# Minibinder design against a Lactobacillales glycosyl transferase family 28 protein

The target is a glycosyl transferase family 28 C-terminal domain-containing protein from Lactobacillales.

Target sequence: MIFVTVGTHEQPFDRLLKKIDGLIESGDITESVFIQTGYSDYVPKFAKSKQFLSNIEMEKNIDEARIVITHGGPASFLSVLSKGKIPIVVPRLLKFNEHVNNHQVVFAEKVVNKGYPIKLVTNIDDILSFIEEYKENDMERQYNSHNEKFVADFSHIIVNMVR

Starting binder: MLTIKLKIISPDEFVLIVRDDKGNEYRLIFDDDFEIRVYKNGKFLKTLDEEAYEKLFSIILAQGGEFEIEIN

The two are predicted to dock like this:
Amino acid sequence: MIFVTVGTHEQPFDRLLKKIDGLIESGDITESVFIQTGYSDYVPKFAKSKQFLSNIEMEKNIDEARIVITHGGPASFLSVLSKGKIPIVVPRLLKFNEHVNNHQVVFAEKVVNKGYPIKLVTNIDDILSFIEEYKENDMERQYNSHNEKFVADFSHIIVNMVR
Amino acid sequence: MLTIKLKIISPDEFVLIVRDDKGNEYRLIFDDDFEIRVYKNGKFLKTLDEEAYEKLFSIILAQGGEFEIEIN
Repeated sequence: MIFVTVGTHEQPFDRLLKKIDGLIESGDITESVFIQTGYSDYVPKFAKSKQFLSNIEMEKNIDEARIVITHGGPASFLSVLSKGKIPIVVPRLLKFNEHVNNHQVVFAEKVVNKGYPIKLVTNIDDILSFIEEYKENDMERQYNSHNEKFVADFSHIIVNMVR
Repeated sequence: MLTIKLKIISPDEFVLIVRDDKGNEYRLIFDDDFEIRVYKNGKFLKTLDEEAYEKLFSIILAQGGEFEIEIN
């Protein structure tokens, strides 16, 4: 099943909801879809949906999903990564009045540039290709989880907290 | 010695629980507005900015959900 989550930001994310629901209607998506819609105005006609999920419901859907599609909120795509899954990430964009700035897309681009395994969708019309090409393989990634700058940055931040 | 544990608390927030060897507990609450609210032993201490958010997020991705760091 495909799980879609748009977070709880007060501006609607109807662009994503309409795209997914339209792909179900057309028959391009035949797998079952569950959508967490938040404060969006569009109510899916073909996908099952709920506005808000508890943390337990969220974890269950992430665990059960083959594909998780998230908005660009770091908590949302981190929750997928922490379960060992690669999320498809669709950032909210200022130009569509989905957020008050473009921090989601800017941050998601930085995550990709650091080599972390998210599938960043910057053009909604590409989302079907991301779904069709999705593979549940572990991506081999060269990442040095241990370096002096990393430890120094963390220690510096923590020490400054206790001042 | 600090012990750090990650906990997802909602669709929009996650927390780093940091415990030192003196019995203090810090909760660093990361939100989707790229700010971190810091609580010491349950009491609000300060807010950290987006620069700290990005650095700490990178550390979380590198280390996973549970780790220990020795500080001087």

All structures and binding changes described here are computed predictions, and none has been checked by measurement.

## 1. Lys55Asn/Phe57Met/Ile59Leu

Bearing Lys55Asn/Phe57Met/Ile59Leu in its helix, the binder is predicted to bind about as strongly as its parent, the starting design. Asn55 only grazes target Ile157. Met57 keeps the phenylalanine's contacts with target Leu78 and Phe107 but loses Pro74 and Phe77, while Leu59 trades target Phe154 for Asp153. The helix appears to tolerate this repacking, and the parent stays.

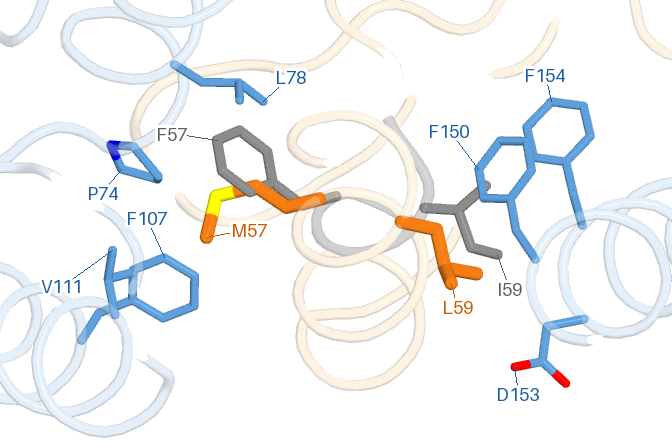
Phe57Met and Ile59Leu near target Leu78, Phe107 and Phe150, with old side chains gray, new ones orange and target residues blue. In every panel, a dashed line is a polar contact in that particular model; a bond that most other predictions lack is treated as absent in the text.

## 2. Asp32Gln/Phe34Met/Ile60Ala

Within the binder, Asp32Gln/Phe34Met/Ile60Ala decreases predicted affinity. In a binder loop, Gln32 gives up the aspartate's hydrogen bond to the target Ala75 backbone. Met34, on the fourth strand, no longer reaches target Gln104, and helical Ala60 is too short to meet target Leu78. Any of these losses could contribute, and the variant is dropped.

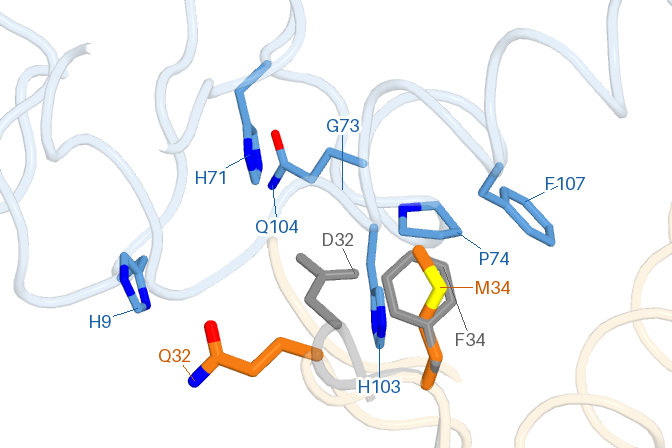
Phe34Met and Asp32Gln with target Gly73, Pro74, His103 and Phe107.

## 3. Glu13Asp/Phe14Val/Leu56Lys

If Glu13Asp/Phe14Val/Leu56Lys is applied, binding is expected to go down. Binder residue 13 only brushes target Ala75 in either form. Beside it on the second strand, Val14 loses target Leu78 and touches Ser79 instead, while helical Lys56 keeps target Ile157 but loses Phe154. Reduced hydrophobic burial is a plausible cause, and the parent is kept.

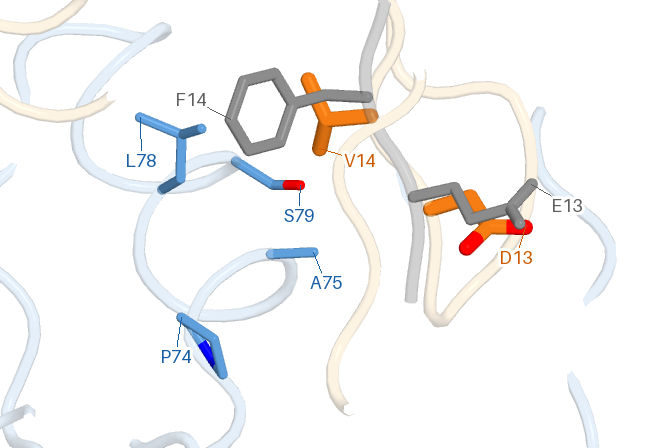
Phe14Val and Glu13Asp beside target Ala75, Leu78 and Ser79.

## 4. Phe34Ala/Tyr53Lys

With Phe34Ala/Tyr53Lys, the binder is predicted to bind less strongly. In the parent, both aromatic rings rest against target Pro74 and Phe107, so stripping them probably leaves that patch poorly covered. The variant cannot be placed reliably on the target, which leaves its contacts unknown. It is set aside.

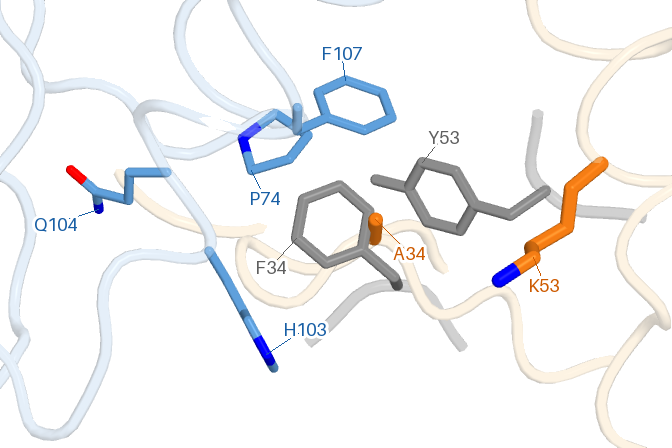
Phe34Ala and Tyr53Lys with target Pro74, His103, Gln104 and Phe107.

## 5. Phe14Tyr

The Phe14Tyr change leaves predicted affinity essentially unaltered. The binder's new ring lies against target Ala75 and Leu78 just as the old one does. The added hydroxyl seems to be accommodated without offering anything, so Phe14 remains.

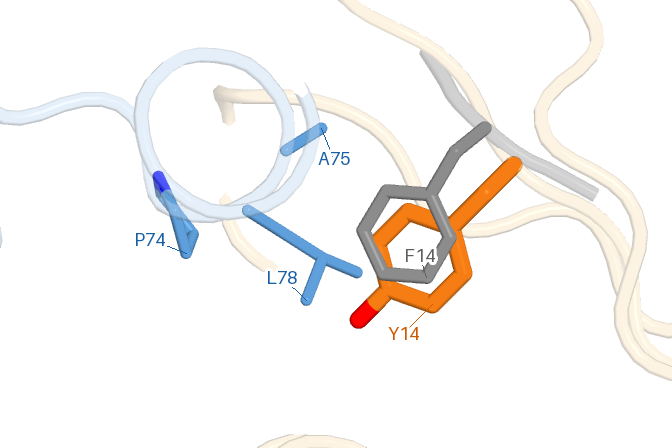
Phe14Tyr next to target Pro74, Ala75 and Leu78.

## 6. Phe34Asp

If Phe34Asp is made alone, modelled binding goes down. The binder's aspartate forms a hydrogen bond to target His103 but abandons Pro74, Gln104 and Phe107. A small charged group evidently cannot replace a ring on this largely nonpolar patch, even with a polar partner available. Phe34 is kept.

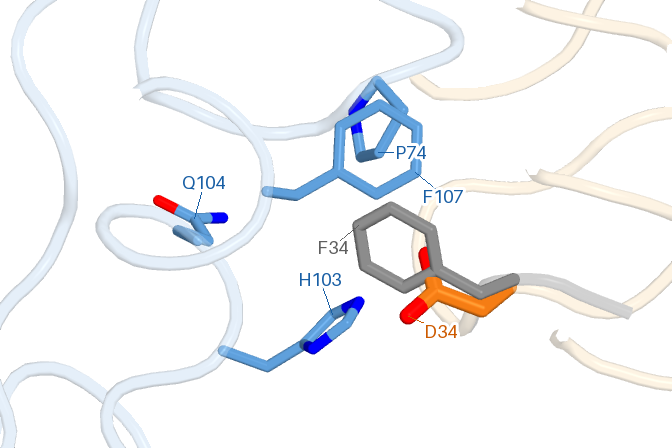
Phe34Asp facing target Pro74, His103, Gln104 and Phe107.

## 7. Leu56Gln

Carrying Leu56Gln, the binder is expected to bind with much the same strength. Glutamine preserves the leucine's contacts with target Phe154 and Ile157, presumably through its methylene groups. This helix position therefore seems to accept a neutral polar side chain, although the lysine of variant 3 loses Phe154. The parent stands.

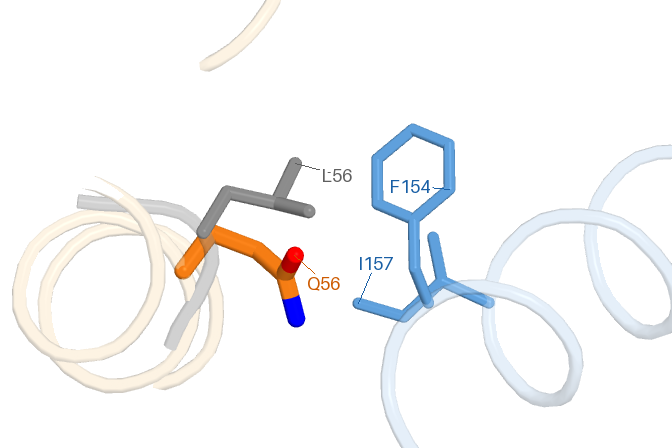
Leu56Gln against target Phe154 and Ile157.

## 8. Phe34Leu/Ile59Leu

Within the binder, Phe34Leu/Ile59Leu does not appreciably alter computed affinity. Leu34 misses target Gln104 but still covers Pro74, His103 and Phe107, and Leu59 retains target Phe150 and Phe154. Hydrophobic bulk may thus be enough at binder position 34, without an aromatic ring. Neither change is adopted.

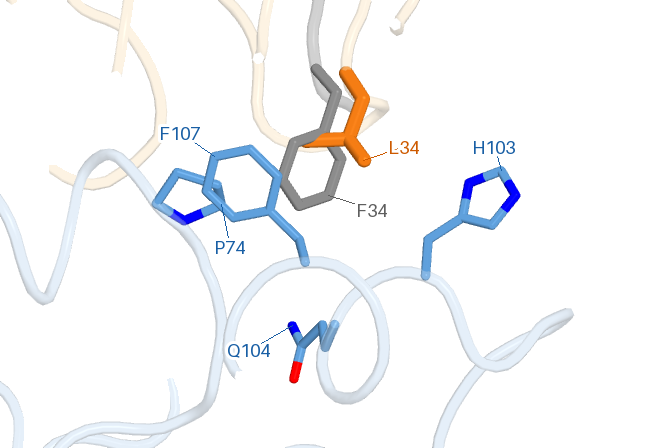
Phe34Leu with target Pro74, His103, Gln104 and Phe107.

## 9. Ile4Val/Ile9Leu/Ser58Asp

If Ile4Val/Ile9Leu/Ser58Asp is applied, binding is predicted to go up. On the binder's first strand, Val4 keeps its contact with target Phe154, and Leu9 gains a backbone hydrogen bond to target Asn55. In the helix, Asp58 turns the serine's hydrogen bond with target Lys114 into a salt bridge and adds a side-chain hydrogen bond to target Tyr116. Charge pairing is an attractive explanation, though it is not isolated from the strand changes. This variant becomes the parent.

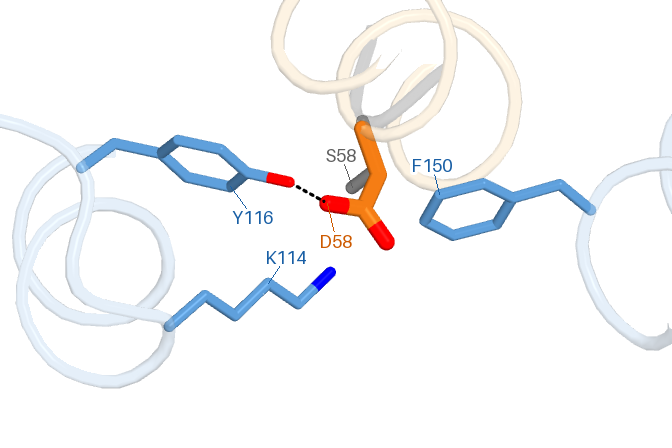
Ser58Asp with target Lys114, Tyr116 and Phe150.

## 10. Asp12Arg/Leu48Val

Bearing Asp12Arg/Leu48Val, the binder has about the same predicted strength as its parent. In the first binder loop, Arg12 loses the aspartate's hydrogen bond to target Thr8 and only skims that area. Val48, on the fifth strand, sits more firmly against target Met161. The effects may be small or may cancel, and the parent is unchanged.

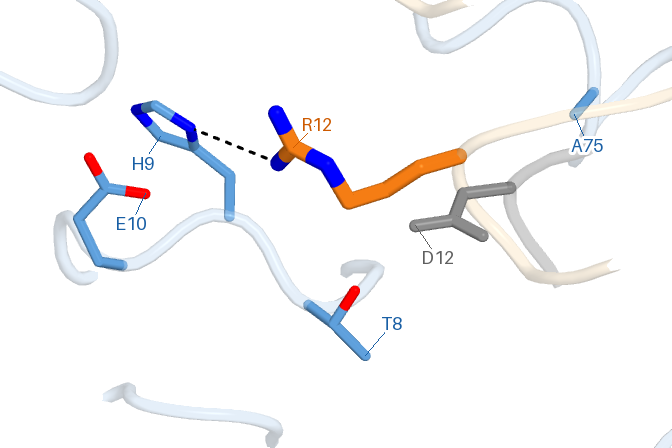
Asp12Arg near target Thr8, His9, Glu10 and Ala75.

## 11. Ala62Ser

The Ala62Ser change increases the binder's predicted affinity. Both residues, late in the binder helix, make only glancing contact with target Tyr116 and Tyr143, and serine also brushes Asn144. A hydroxyl may suit these partly polar surroundings, but the contacts do not explain the gain. Ser62 is carried forward.

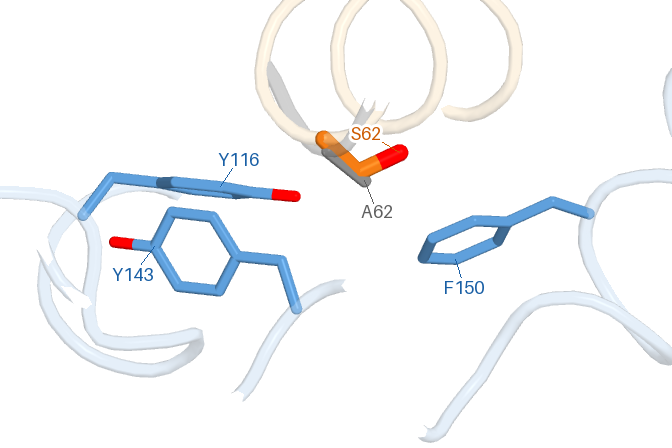
Ala62Ser near target Tyr116, Tyr143 and Phe150.

## 12. Pro11Asp/Ala52Phe

If Pro11Asp/Ala52Phe is introduced, binding is expected to fall. Asp11 keeps the binder loop's backbone hydrogen bond to target Ser76, and helical Phe52 meets target Ile157 as alanine does. The contacts offer no explanation, although removing a proline could loosen the loop. Both changes are discarded.

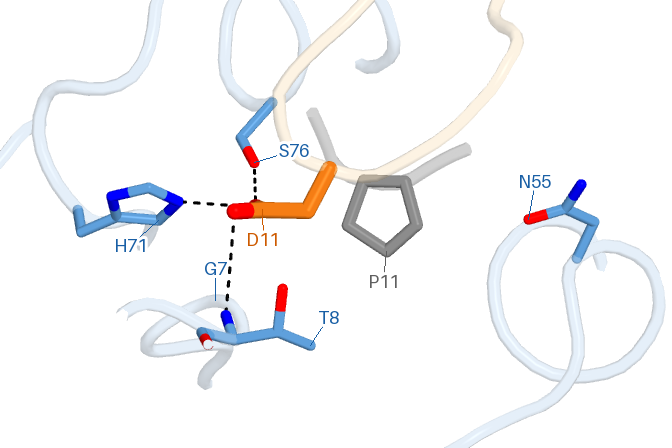
Pro11Asp with target Gly7, Thr8, Asn55 and Ser76.

## 13. Ala52Phe/Ile69Tyr

With Ala52Phe/Ile69Tyr, the binder is predicted to bind less strongly. Phe52 again finds no target partner beyond Ile157. On the binder's last strand, Tyr69 loses the isoleucine's contacts with target Val151 and Phe154, suggesting a poor fit for the larger ring. Phe52 is shared with variant 12 and is also suspect, but is never tested alone. The parent stays.

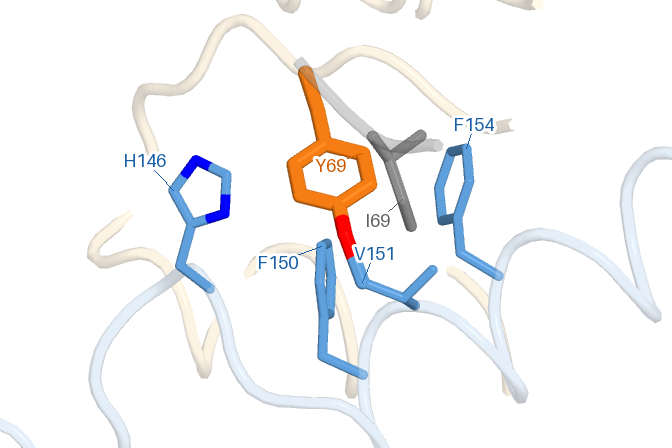
Ile69Tyr near target Phe150, Val151 and Phe154.

## 14. Asp12Gly/Glu13Asp

Within the binder, Asp12Gly/Glu13Asp sharply decreases predicted affinity. Gly12 loses the hydrogen bond to target Thr8, while residue 13 remains marginal to the interface. Nearby, binder Pro11 loses its backbone bond to target Ser76, and binder Leu6 and Ile8 leave target Leu78. Since variant 10 tolerates losing the Thr8 bond, a rearranged loop is the likelier cause, perhaps through glycine's flexibility. The variant is rejected.

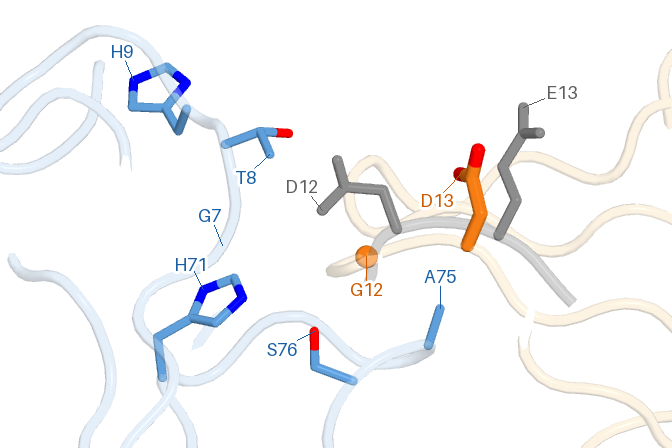
Asp12Gly and Glu13Asp near target Thr8, Ala75 and Ser76.

## 15. Asp12Lys/Gly65Asn

If Asp12Lys/Gly65Asn is applied, computed binding goes up. Lys12 rests against target Thr8 without the former hydrogen bond. In the loop after the binder helix, Asn65 touches target Ser82 and hydrogen-bonds to its backbone, where glycine has no lasting contact. That new anchor may help, though either change could be responsible. Binder Asp58 loses its side-chain bond to target Tyr116, and the variant nevertheless becomes the parent.

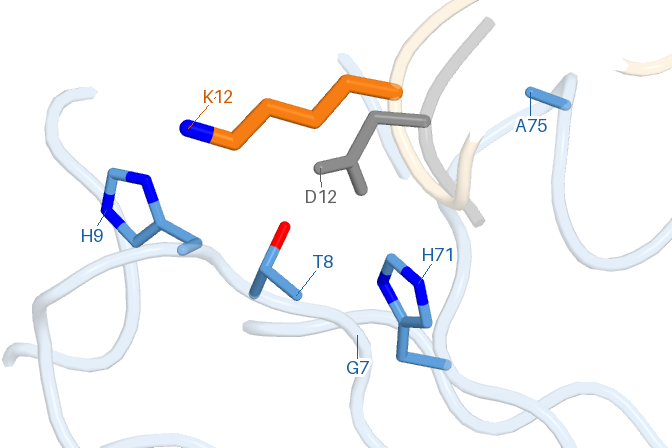
Asp12Lys beside target Gly7, Thr8 and His9.

## 16. Val38Trp/Leu61Tyr

Bearing Val38Trp/Leu61Tyr, the binder is expected to bind less strongly. Trp38, on the fourth strand, extends from target Met161 to Val162, and helical Tyr61 reaches beyond target Tyr116 to Leu78, Leu81 and Pro117. However, binder Leu6 and Ile8 lose target Leu78, and binder Leu2 loses target Ile158. The larger rings may displace existing packing, and neither is kept.

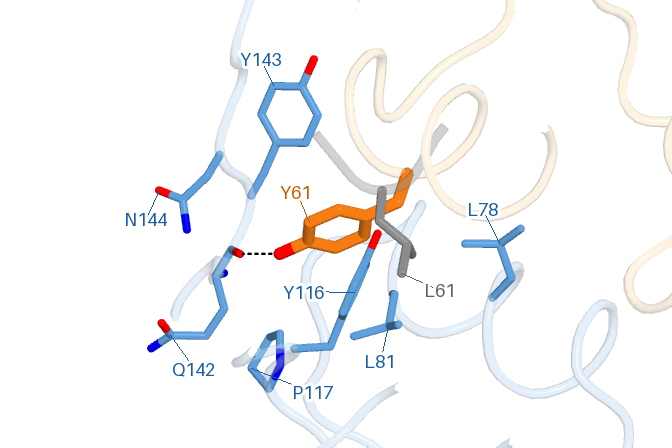
Leu61Tyr among target Leu78, Leu81, Tyr116 and Pro117.

## 17. Phe34Tyr/Ile59Val

The Phe34Tyr/Ile59Val pair increases predicted affinity. Tyr34 covers target Pro74, His103 and Phe107 like the parent's phenylalanine, and Val59 stays against target Phe150 and Phe154. Binder Asp58 loses its backbone bond to target Tyr116. A subtly better fit is possible, but the contacts reveal no reason for the gain. Both changes pass into the new parent.

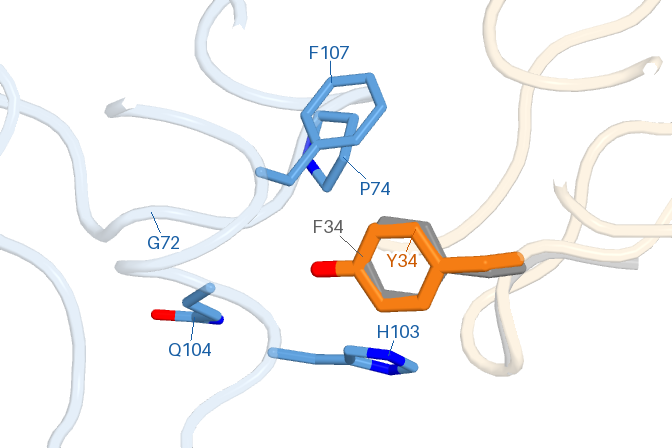
Phe34Tyr with target Pro74, His103, Gln104 and Phe107.

## 18. Glu50Leu/Leu61Asn/Ile69Glu

If Glu50Leu/Leu61Asn/Ile69Glu is applied, predicted binding drops steeply. Leu50, early in the binder helix, makes firmer contact with target His103, but Asn61 loses target Tyr116, Glu69 loses target Phe154, and the binder shifts position. Replacing leucine and isoleucine with polar residues probably removes support against these target rings. The parent is retained.

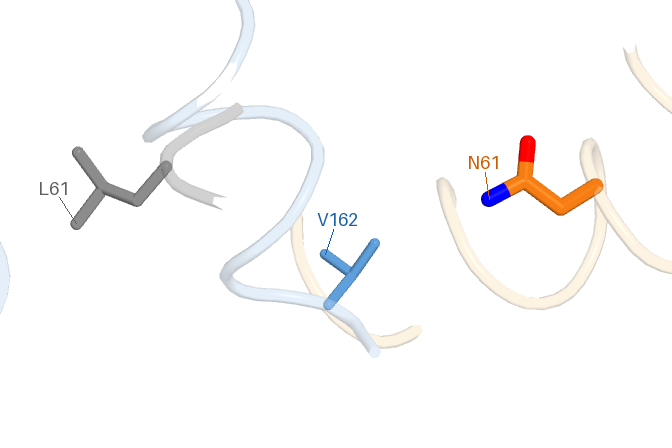
Leu61Asn with target Val162, showing the old binder laid onto the new pose.

## 19. Phe14Tyr/Leu28Glu

With Phe14Tyr/Leu28Glu, the binder is predicted to bind far less strongly. Tyr14 moves from target Ala75 toward Ser79, keeps Leu78 and hydrogen-bonds to Ser82. Glu28, on the third strand, puts a charge against nonpolar target Met161, which binder Tyr26 no longer touches. Phe14Tyr alone is neutral in variant 5, so Glu28 is the likelier culprit, although the parents differ. The variant is dropped.

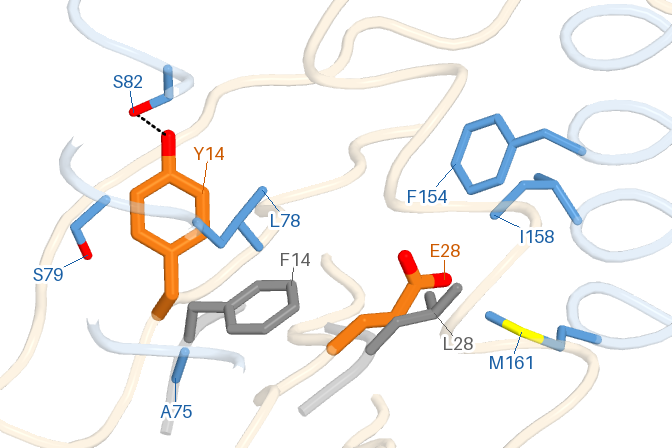
Phe14Tyr and Leu28Glu with target Leu78, Ser79, Ser82 and Met161.

## The final design

Variant 17 is the best design overall. It carries Ile4Val/Ile9Leu/Asp12Lys/Phe34Tyr/Ser58Asp/Ile59Val/Ala62Ser/Gly65Asn, has a confidently modelled interface and is predicted to bind far more strongly than the starting binder.

Final binder: MLTVKLKILSPKEFVLIVRDDKGNEYRLIFDDDYEIRVYKNGKFLKTLDEEAYEKLFDVILSQGNEFEIEIN

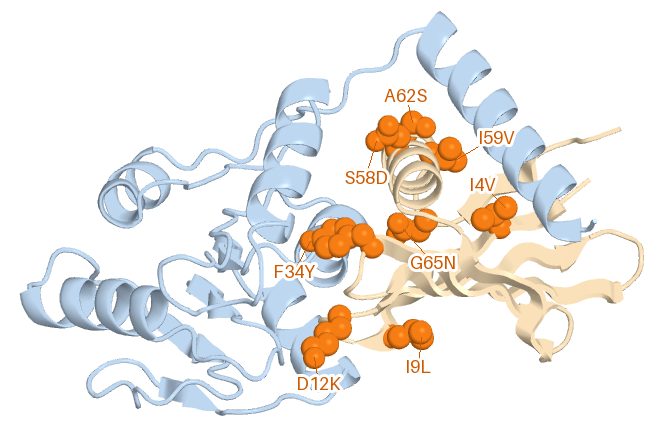
The final complex, with the target pale blue, the binder pale orange and side chains that differ from the start as orange spheres.

## What the target wants from a binder

The predictions favor broad nonpolar coverage of the target's helices. Target Pro74 and Phe107 are covered by binder Tyr34, Tyr53 and Phe57. Position 34 suits tyrosine or phenylalanine and tolerates leucine, whereas aspartate is unfavorable. Target Leu78 is met by binder Leu6, Ile8, Phe14, Phe57 and Ile60, and the models favor leaving that cluster intact.

Around target Phe150 and Phe154, modest aliphatic side chains are preferred, as in binder Val4, Val59 and Ile69, while position 56 accepts leucine or glutamine. Leucine is also the favored residue at binder position 28, against target Met161, and at 61, against target Tyr116.

Polar contacts complete the preferred designs: salt bridges from binder Glu54 and Asp58 to target Lys110 and Lys114, and hydrogen bonds from binder Asn65 to the target Ser82 backbone and from the backbones of binder Leu9 and Pro11 to target Asn55 and Ser76. Serine is favored over alanine at binder position 62, and lysine is acceptable at 12.

The predictions argue against charges facing the nonpolar patches, against Pro11Asp or Asp12Gly/Glu13Asp in and beside the first binder loop, and against large rings at binder positions 38, 52, 61 and 69. Most of these warnings come from combined changes, so each is tentative for any one position.